# Designing a minibinder for an Actinomycetota PIN domain-containing protein

A tyrosine on a β-strand is the landmark of this site on the target, a PIN domain-containing protein from Actinomycetota. Around it lie hydrophobic side chains, aspartates and arginines.

Target sequence: MSNRYVTSNIAPGDSKVKQKVALDSTAILERYIPGKNRDLVLDEMTKSDYWIATELVKTEVLLTLHRAAVSPTHYEELSQAFKRDWDLFYVIPFDSRCMDHATRIGAQYGLKLVDALHLAALDRIPRPLKYVTFDHRQISAAGELGIEVIAPSSIN

Starting binder, 82 residues: MSDLSKEERLERAREEAKRVLREELENGDLTLEEARDIMSEIIKKYKIGVFFMLKKIKNGISIGIFFDDDPDNDLYFFDVEV

Backbone model:
């Protein structure tokens, strides 16, 4: 197995490899609509150098914030907080190669469209890769792809 | 141009990205959408079979580039700062 070297901004005297964490909407939402998993999400993000999400996550988060908000002003507050944070994410595009791969992933693991898209996009990211998600449908397939799933909702 | 290795094309794309994005950053606010458009044109110009990701950093933009068509796929990360 050969790997391409990643150019990184490692501090002087530190040989630590840059850490990558992907998050889906179920995880990211803990930042704006806190639940019992908020501390886990914040901790994993703080420990990581690169925050990664698929292109669809933005839409999923904004739609959920719209449904959860109790007023237009509340929605504006939540969505603006998320949009500021979104600029700090590396976003994986759903280009034609990703769409083709999603067909293969979905067929292989028996996944519905949205789950297949998320995993096909994440599969493009070199390992090691952590993935914080509370969506049980994705966990088994992500693990078989070699992604380290962080999913504490299995404790519930 | 067709004889360049993918590494040579990536290096030329990185050099152009650093130059163009730095100039835009020095000239004022550069949105991620604008930076993405610039990167898309550069990737297209050098015929690199990749996708890329961008994010804001304190004094600039960080870029990750990944070759989809290489069995040893990896991400190349670099920053453009002012």
């Amino acid at each position: 197995m050969s790997n391409r070297y990643v150019t990184s901004n490692i501090a002087p005297g530190d040989s630590k490899v840059k850490q990558k964490v992907a998050l889906d909407s179920t995880a990211i939402l803990e930042r704006y609509i806190p639940g019992k998993n908020r501390d886990l999400v914040l901790d994993e993000m703080t420990k990581s150098d690169y925050w990664i999400a698929t292109e669809l996550v933005k839409t999923e988060v904004l739609l959920t914030l719209h449904r959860a908000a109790v007023s237009p002003t509340h929605y504006e507050e939540l969505s603006q907080a998320f949009k500021r944070d979104w600029d700090l994410f590396y976003v994986i595009p759903f280009d034609s190669r990703c769409m083709d791969h999603a067909t293969r992933i979905g067929a292989q693991y028996g996944l519905k469209l949205v789950d297949a898209l998320h995993l096909a996009a994440l599969d493009r990211i070199p390992r090691p890769l952590k993935y914080v998600t509370f969506d049980h449908r994705q966990i088994s397939a992500a693990g078989e792809l070699g992604i380290e799933v962080i999913a504490p909702s299995s404790i519930n | 141009m067709s004889d360049l290795s993918k590494e040579e094309r990536l290096e030329r794309a990185r050099e152009e990205a650093k130059r163009v994005l730095r100039e835009e950053l020095e000239n004022g606010d550069l949105t991620l959408e604008e930076a993405r458009d610039i990167m898309s044109e550069i990737i297209k110009k050098y015929k690199i079979g990749v996708f890329f990701m961008l994010k804001k950093i304190k004094n600039g933009i960080s870029i990750g580039i990944f070759f989809d068509d290489d069995p040893d796929n990896d991400l190349y990360f670099f920053d453009v700062e002012v």

All structures here are computed, and every verdict on binding comes from a prediction, with nothing measured. Each round mutates the current lead, the best binder so far, and is judged against it.

## Round 1

Q: How does p.Met53Trp + p.Asp68Tyr fare?

A: It ranks far worse and is discarded. Binder Met53, on strand 1, originally contacts target Tyr90, Val91, Ile92 and Ile125, while binder Asp68 forms salt bridges with target Arg97 and Arg124. The mutant cannot be placed reliably; added bulk, lost charge or both may be responsible.

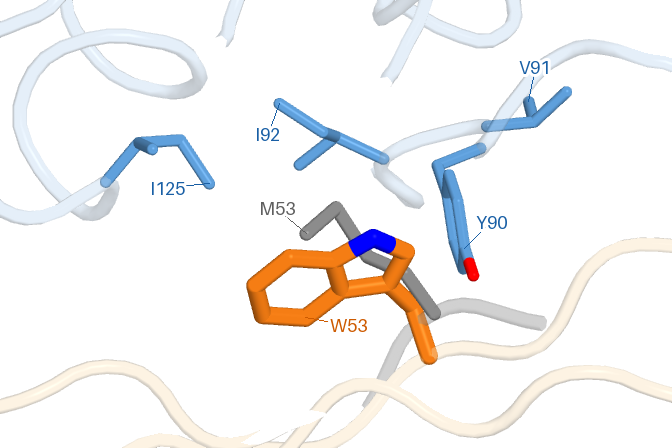
p.Met53Trp, old side chain gray and new orange, with target Tyr90, Val91, Ile92 and Ile125 in blue. Here and below, any dashes link polar atoms that lie close in one sampled model; the text goes by what most predictions agree on, which may be fewer bonds.

## Round 2

Q: What does p.Asn73Phe do?

A: It is predicted to be harmless, and the current lead stays. This binder loop position trades a glancing contact with target Pro126 for packing against target Val6, without apparent benefit.

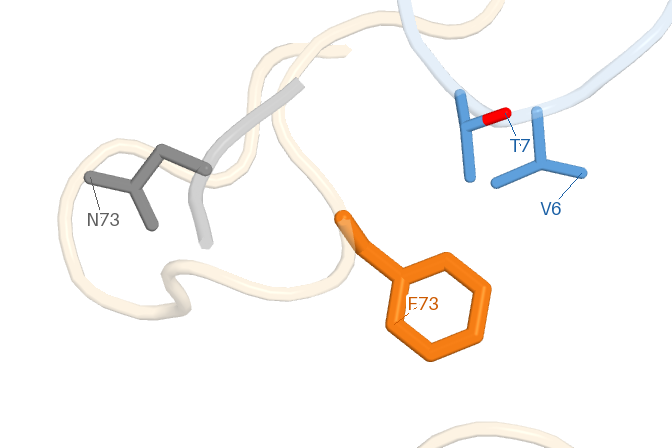
p.Asn73Phe near target Val6 and Thr7, with the old binder overlaid on the new pose.

## Round 3

Q: What follows from p.Gly49Glu?

A: It comes out ahead in the prediction and becomes the current lead. The binder's loop glycine hardly reaches target Arg97, whereas glutamate forms a salt bridge with it. That pairing of opposite charges probably explains the gain.

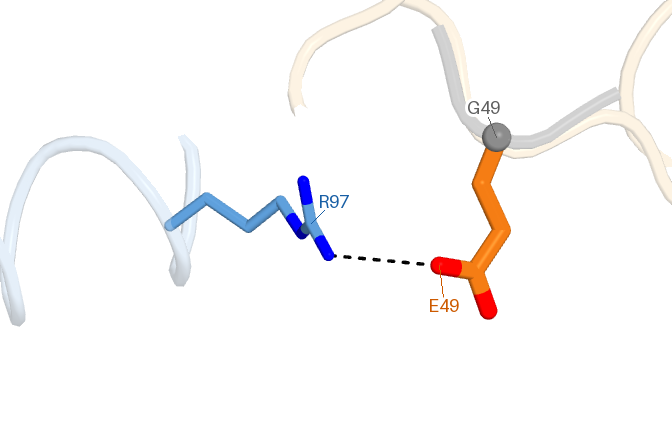
p.Gly49Glu beside target Arg97.

## Round 4

Q: Where does p.Arg14Lys + p.Phe77Val rank?

A: It ranks better, and both mutations are kept. On binder strand 3, the smaller valine retains target Tyr50 but releases Tyr90. Binder position 14, in helix 1, makes no lasting contact either way. Neighboring contacts also shift, and neither mutation can be credited alone.

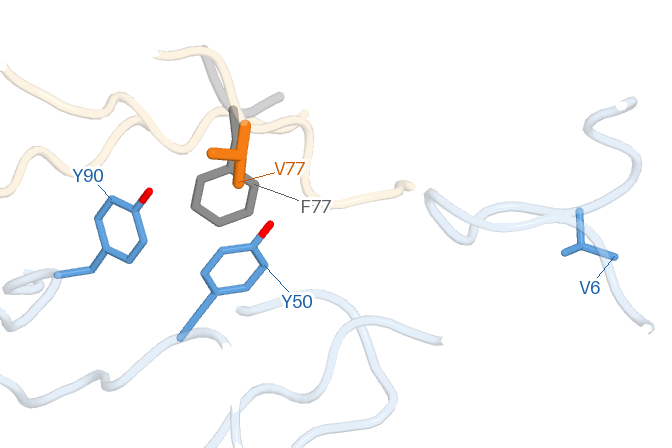
p.Phe77Val with target Val6, Tyr50 and Tyr90.

## Round 5

Q: What happens with p.Leu54Phe + p.Asp72Leu + p.Val77Phe?

A: The design falls far behind in the prediction and is dropped. Binder Phe54 gains a backbone hydrogen bond to target Val91, binder Phe77 regains target Tyr90, and binder loop position 72 stays off the interface. These contacts do not explain the loss.

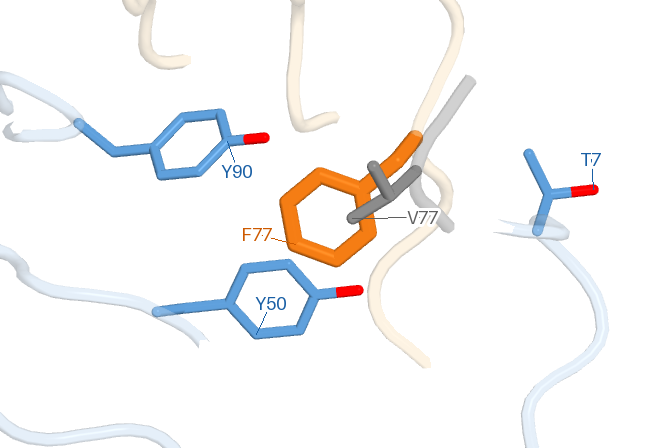
p.Val77Phe with target Thr7, Tyr50 and Tyr90.

## Round 6

Q: How does p.Phe51Val compare?

A: Predicted to be helpful, it joins the current lead. This strand 1 position keeps target Ile92 and Pro93 but leaves Arg124. Meanwhile binder Met53 exchanges target Ile125 for Val91 and Ile92, suggesting that a smaller neighbor lets it settle against the target strand.

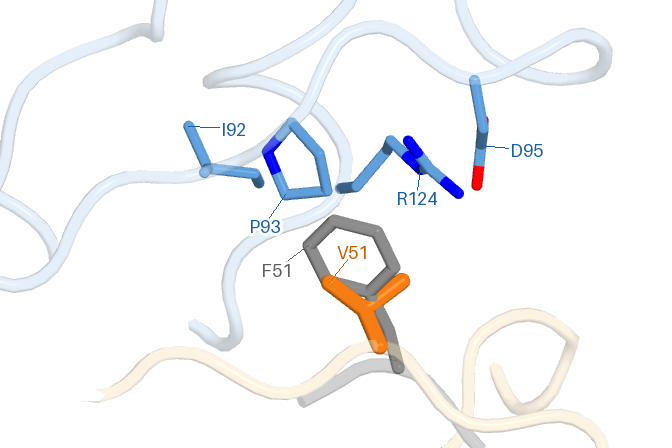
p.Phe51Val with target Ile92, Pro93, Asp95 and Arg124.

## Round 7

Q: What is the effect of p.Phe66Tyr?

A: It ranks worse, so phenylalanine stays on strand 2. Both rings lie against target Arg124, Ile125 and Pro126. The added hydroxyl may suit this largely nonpolar contact poorly, and binder Val51 also loses target Ile92.

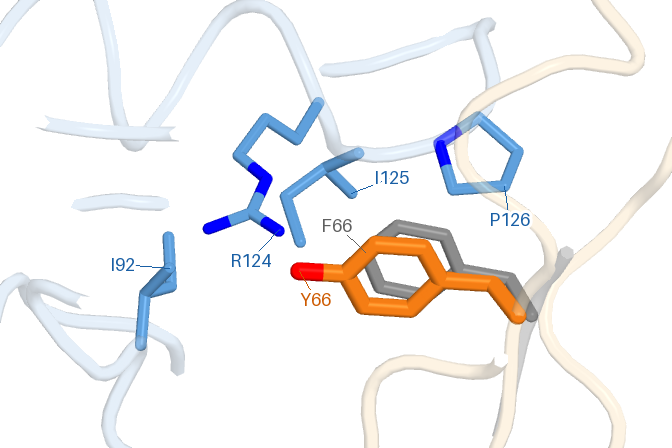
p.Phe66Tyr with target Ile92, Arg124, Ile125 and Pro126.

## Round 8

Q: What about p.Leu54Ile + p.Ser62Phe?

A: The pair is predicted to be very harmful and is set aside. Binder Leu54 only skims the target, while Ser62, on binder strand 2, hydrogen-bonds to target Tyr90. Phenylalanine cannot make that bond, a plausible cause, but the mutant has no dependable pose and neither change is tested alone.

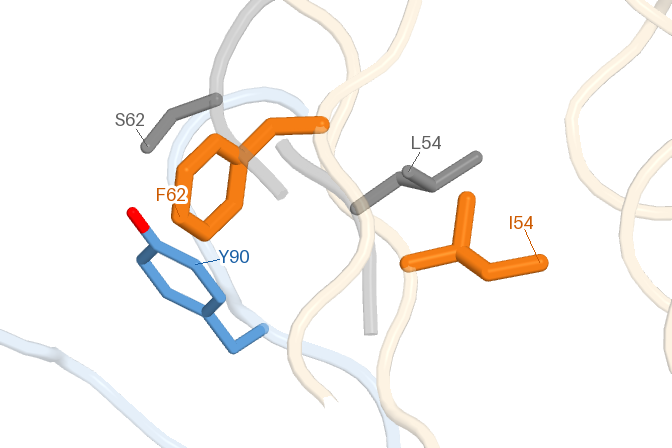
p.Leu54Ile + p.Ser62Phe with target Tyr90.

## Round 9

Q: How does p.Met53Tyr fare?

A: It ranks far worse, leaving the current lead in place. Methionine's packing against target Tyr90, Val91 and Ile92 gives way to an uncertain pose. A rigid ring may not fit where the flexible chain does.

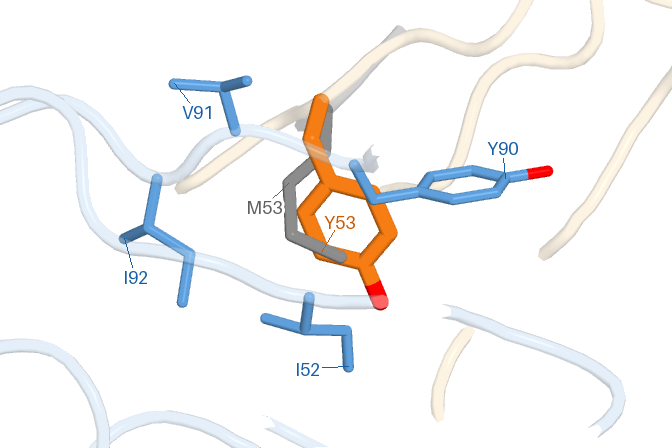
p.Met53Tyr with target Ile52, Tyr90, Val91 and Ile92.

## Round 10

Q: What comes of p.Leu32Lys + p.Ser62Glu + p.Asp69Gly?

A: The prediction is about level, and none is kept. Binder Lys32, in helix 2, adds hydrogen bonds to the backbone of target Trp86 and Phe89, and binder Glu62 preserves the bond to target Tyr90. Binder position 69 loses its faint contact with target Arg97. A lost salt bridge between binder Lys56 and target Asp87 may offset the gains.

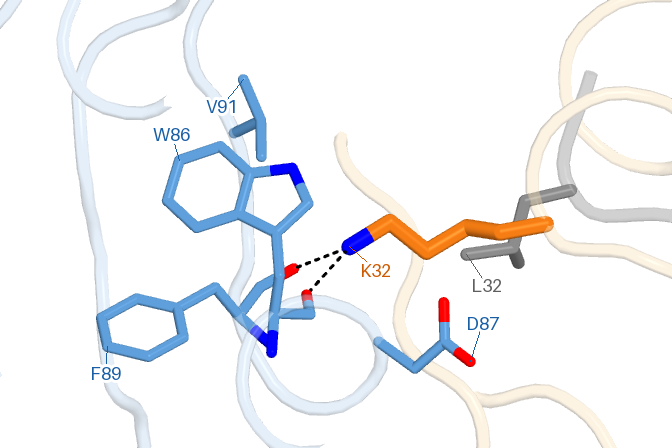
p.Leu32Lys with target Trp86, Asp87, Phe89 and Val91.

## Round 11

Q: Where does p.Met53Leu land?

A: Far behind in the prediction, so methionine stays. Leucine still meets target Tyr90 and Ile92 but misses Val91, and binder Val51, Lys56 and Leu75 also lose contacts. Both side chains are hydrophobic and similar in size, so shape probably matters.

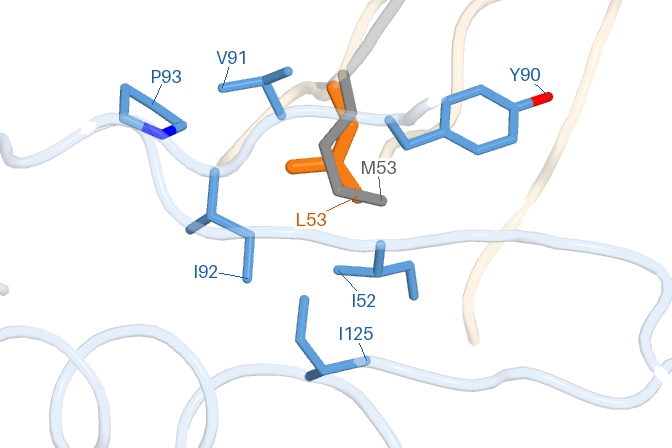
p.Met53Leu among target residues including Tyr90, Val91 and Ile92.

## Round 12

Q: What does p.Phe52Ser + p.Lys56Thr + p.Tyr76Met do?

A: The combination ranks better and becomes the current lead. On binder strand 1, Thr56 keeps the packing and backbone hydrogen bond with target Asp87 but gives up the salt bridge. Binder Ser52 merely grazes target Pro93, and binder position 76 remains off the interface. The contacts offer no clear reason for the gain.

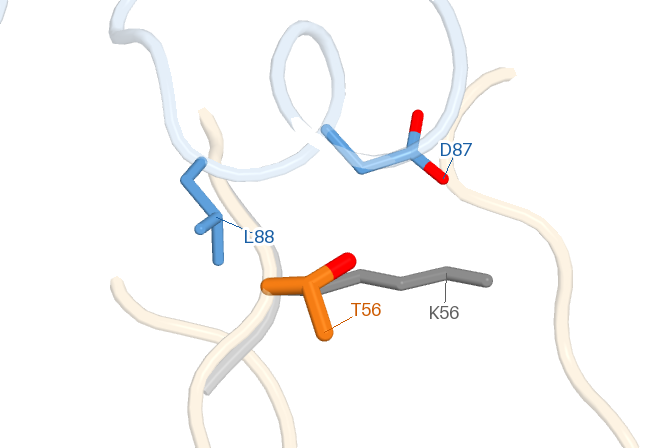
p.Lys56Thr with target Asp87 and Leu88.

## Round 13

Q: How does p.Asp69Asn compare?

A: It ranks about the same and is not adopted. Either loop residue only brushes target Arg97, so this charge seems to contribute little.

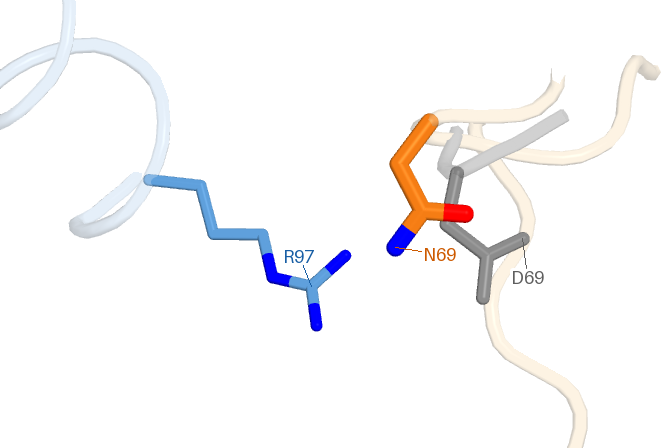
p.Asp69Asn near target Arg97.

## Round 14

Q: What follows from p.Arg36Glu + p.Leu54Ala?

A: The pair is predicted to be harmless, and the current lead stands. Binder position 36, in helix 2, loses a marginal contact with target Val91. Binder Ala54, like leucine, only skims target Phe89 and Tyr90. Both side chains appear peripheral.

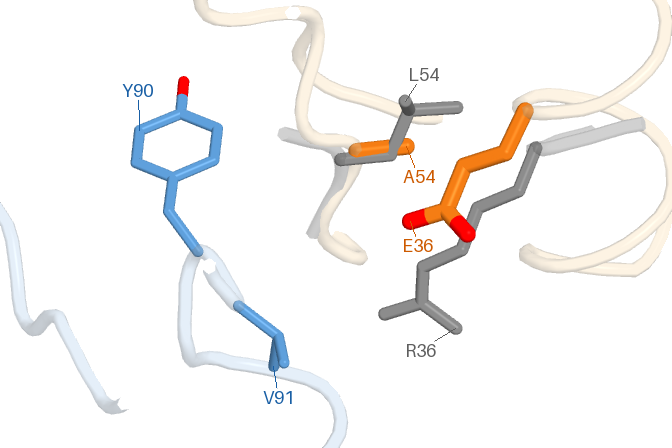
p.Arg36Glu + p.Leu54Ala with target Tyr90 and Val91.

## Round 15

Q: What is the effect of p.Met53Phe?

A: It ranks far worse and is dropped. Methionine rests against target Tyr90, Val91 and Ile92, whereas the mutant finds no trustworthy placement. Taken with the other substitutions here, this suggests a preference for a flexible, unbranched chain.

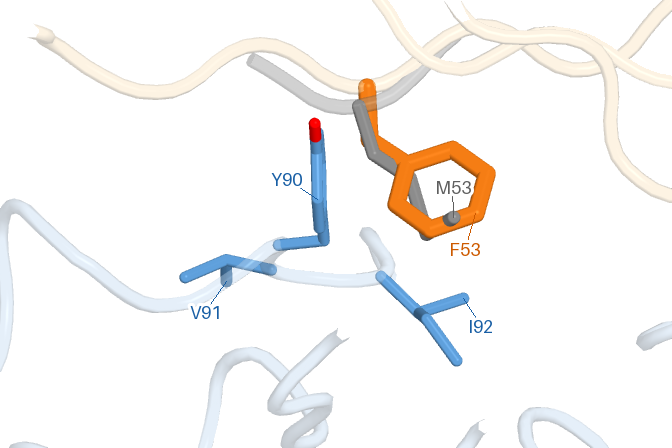
p.Met53Phe with target Tyr90, Val91 and Ile92.

## Round 16

Q: What happens with p.Met53Phe + p.Lys55Phe + p.Gly64Trp?

A: It comes out far behind in the prediction and is not kept. In the current lead, binder Lys55 lies against target Leu88, Phe89 and Tyr90, and binder Gly64 just reaches that tyrosine. The mutant's pose is unreliable. Since p.Met53Phe alone causes a large drop, the other mutations cannot be judged.

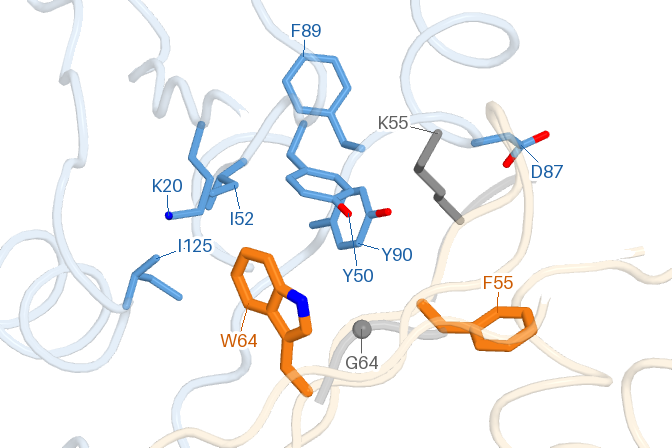
p.Lys55Phe + p.Gly64Trp among target residues including Tyr50, Asp87, Phe89 and Tyr90.

## The resulting design

The best design comes from round 12 and ranks far better than the start. It carries p.Arg14Lys + p.Gly49Glu + p.Phe51Val + p.Phe52Ser + p.Lys56Thr + p.Tyr76Met + p.Phe77Val, and its interface is predicted with confidence.

Final sequence: MSDLSKEERLERAKEEAKRVLREELENGDLTLEEARDIMSEIIKKYKIEVVSMLKTIKNGISIGIFFDDDPDNDLMVFDVEV

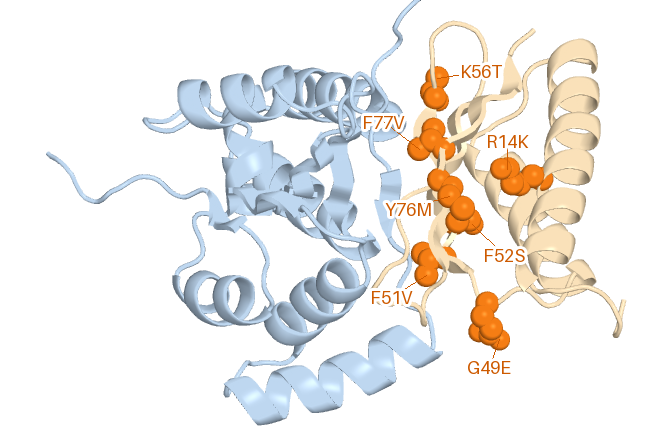
The final complex, target pale blue and binder pale orange, with side chains that differ from the start as orange spheres.

## What this target wants

The predictions favor a slender, flexible methionine at binder position 53, against target Tyr90, Val91 and Ile92. They prefer valine to phenylalanine at binder position 51, and phenylalanine to tyrosine at 66, facing target Arg124, Ile125 and Pro126. Binder Leu75 and Val77 supply nonpolar packing against target Tyr50, while binder Lys55 lies along target Leu88 to Tyr90.

Among polar contacts, the favored design has acidic binder residues at 49 and 68, both pairing with target Arg97 and the latter also with Arg124. Binder position 62 offers a hydrogen bond to target Tyr90. Binder position 56 holds target Asp87 through its backbone, and a salt bridge there appears dispensable.

The predictions argue most strongly against aromatic rings or leucine at binder position 53 and, more tentatively, against a bulky nonpolar side chain at 62.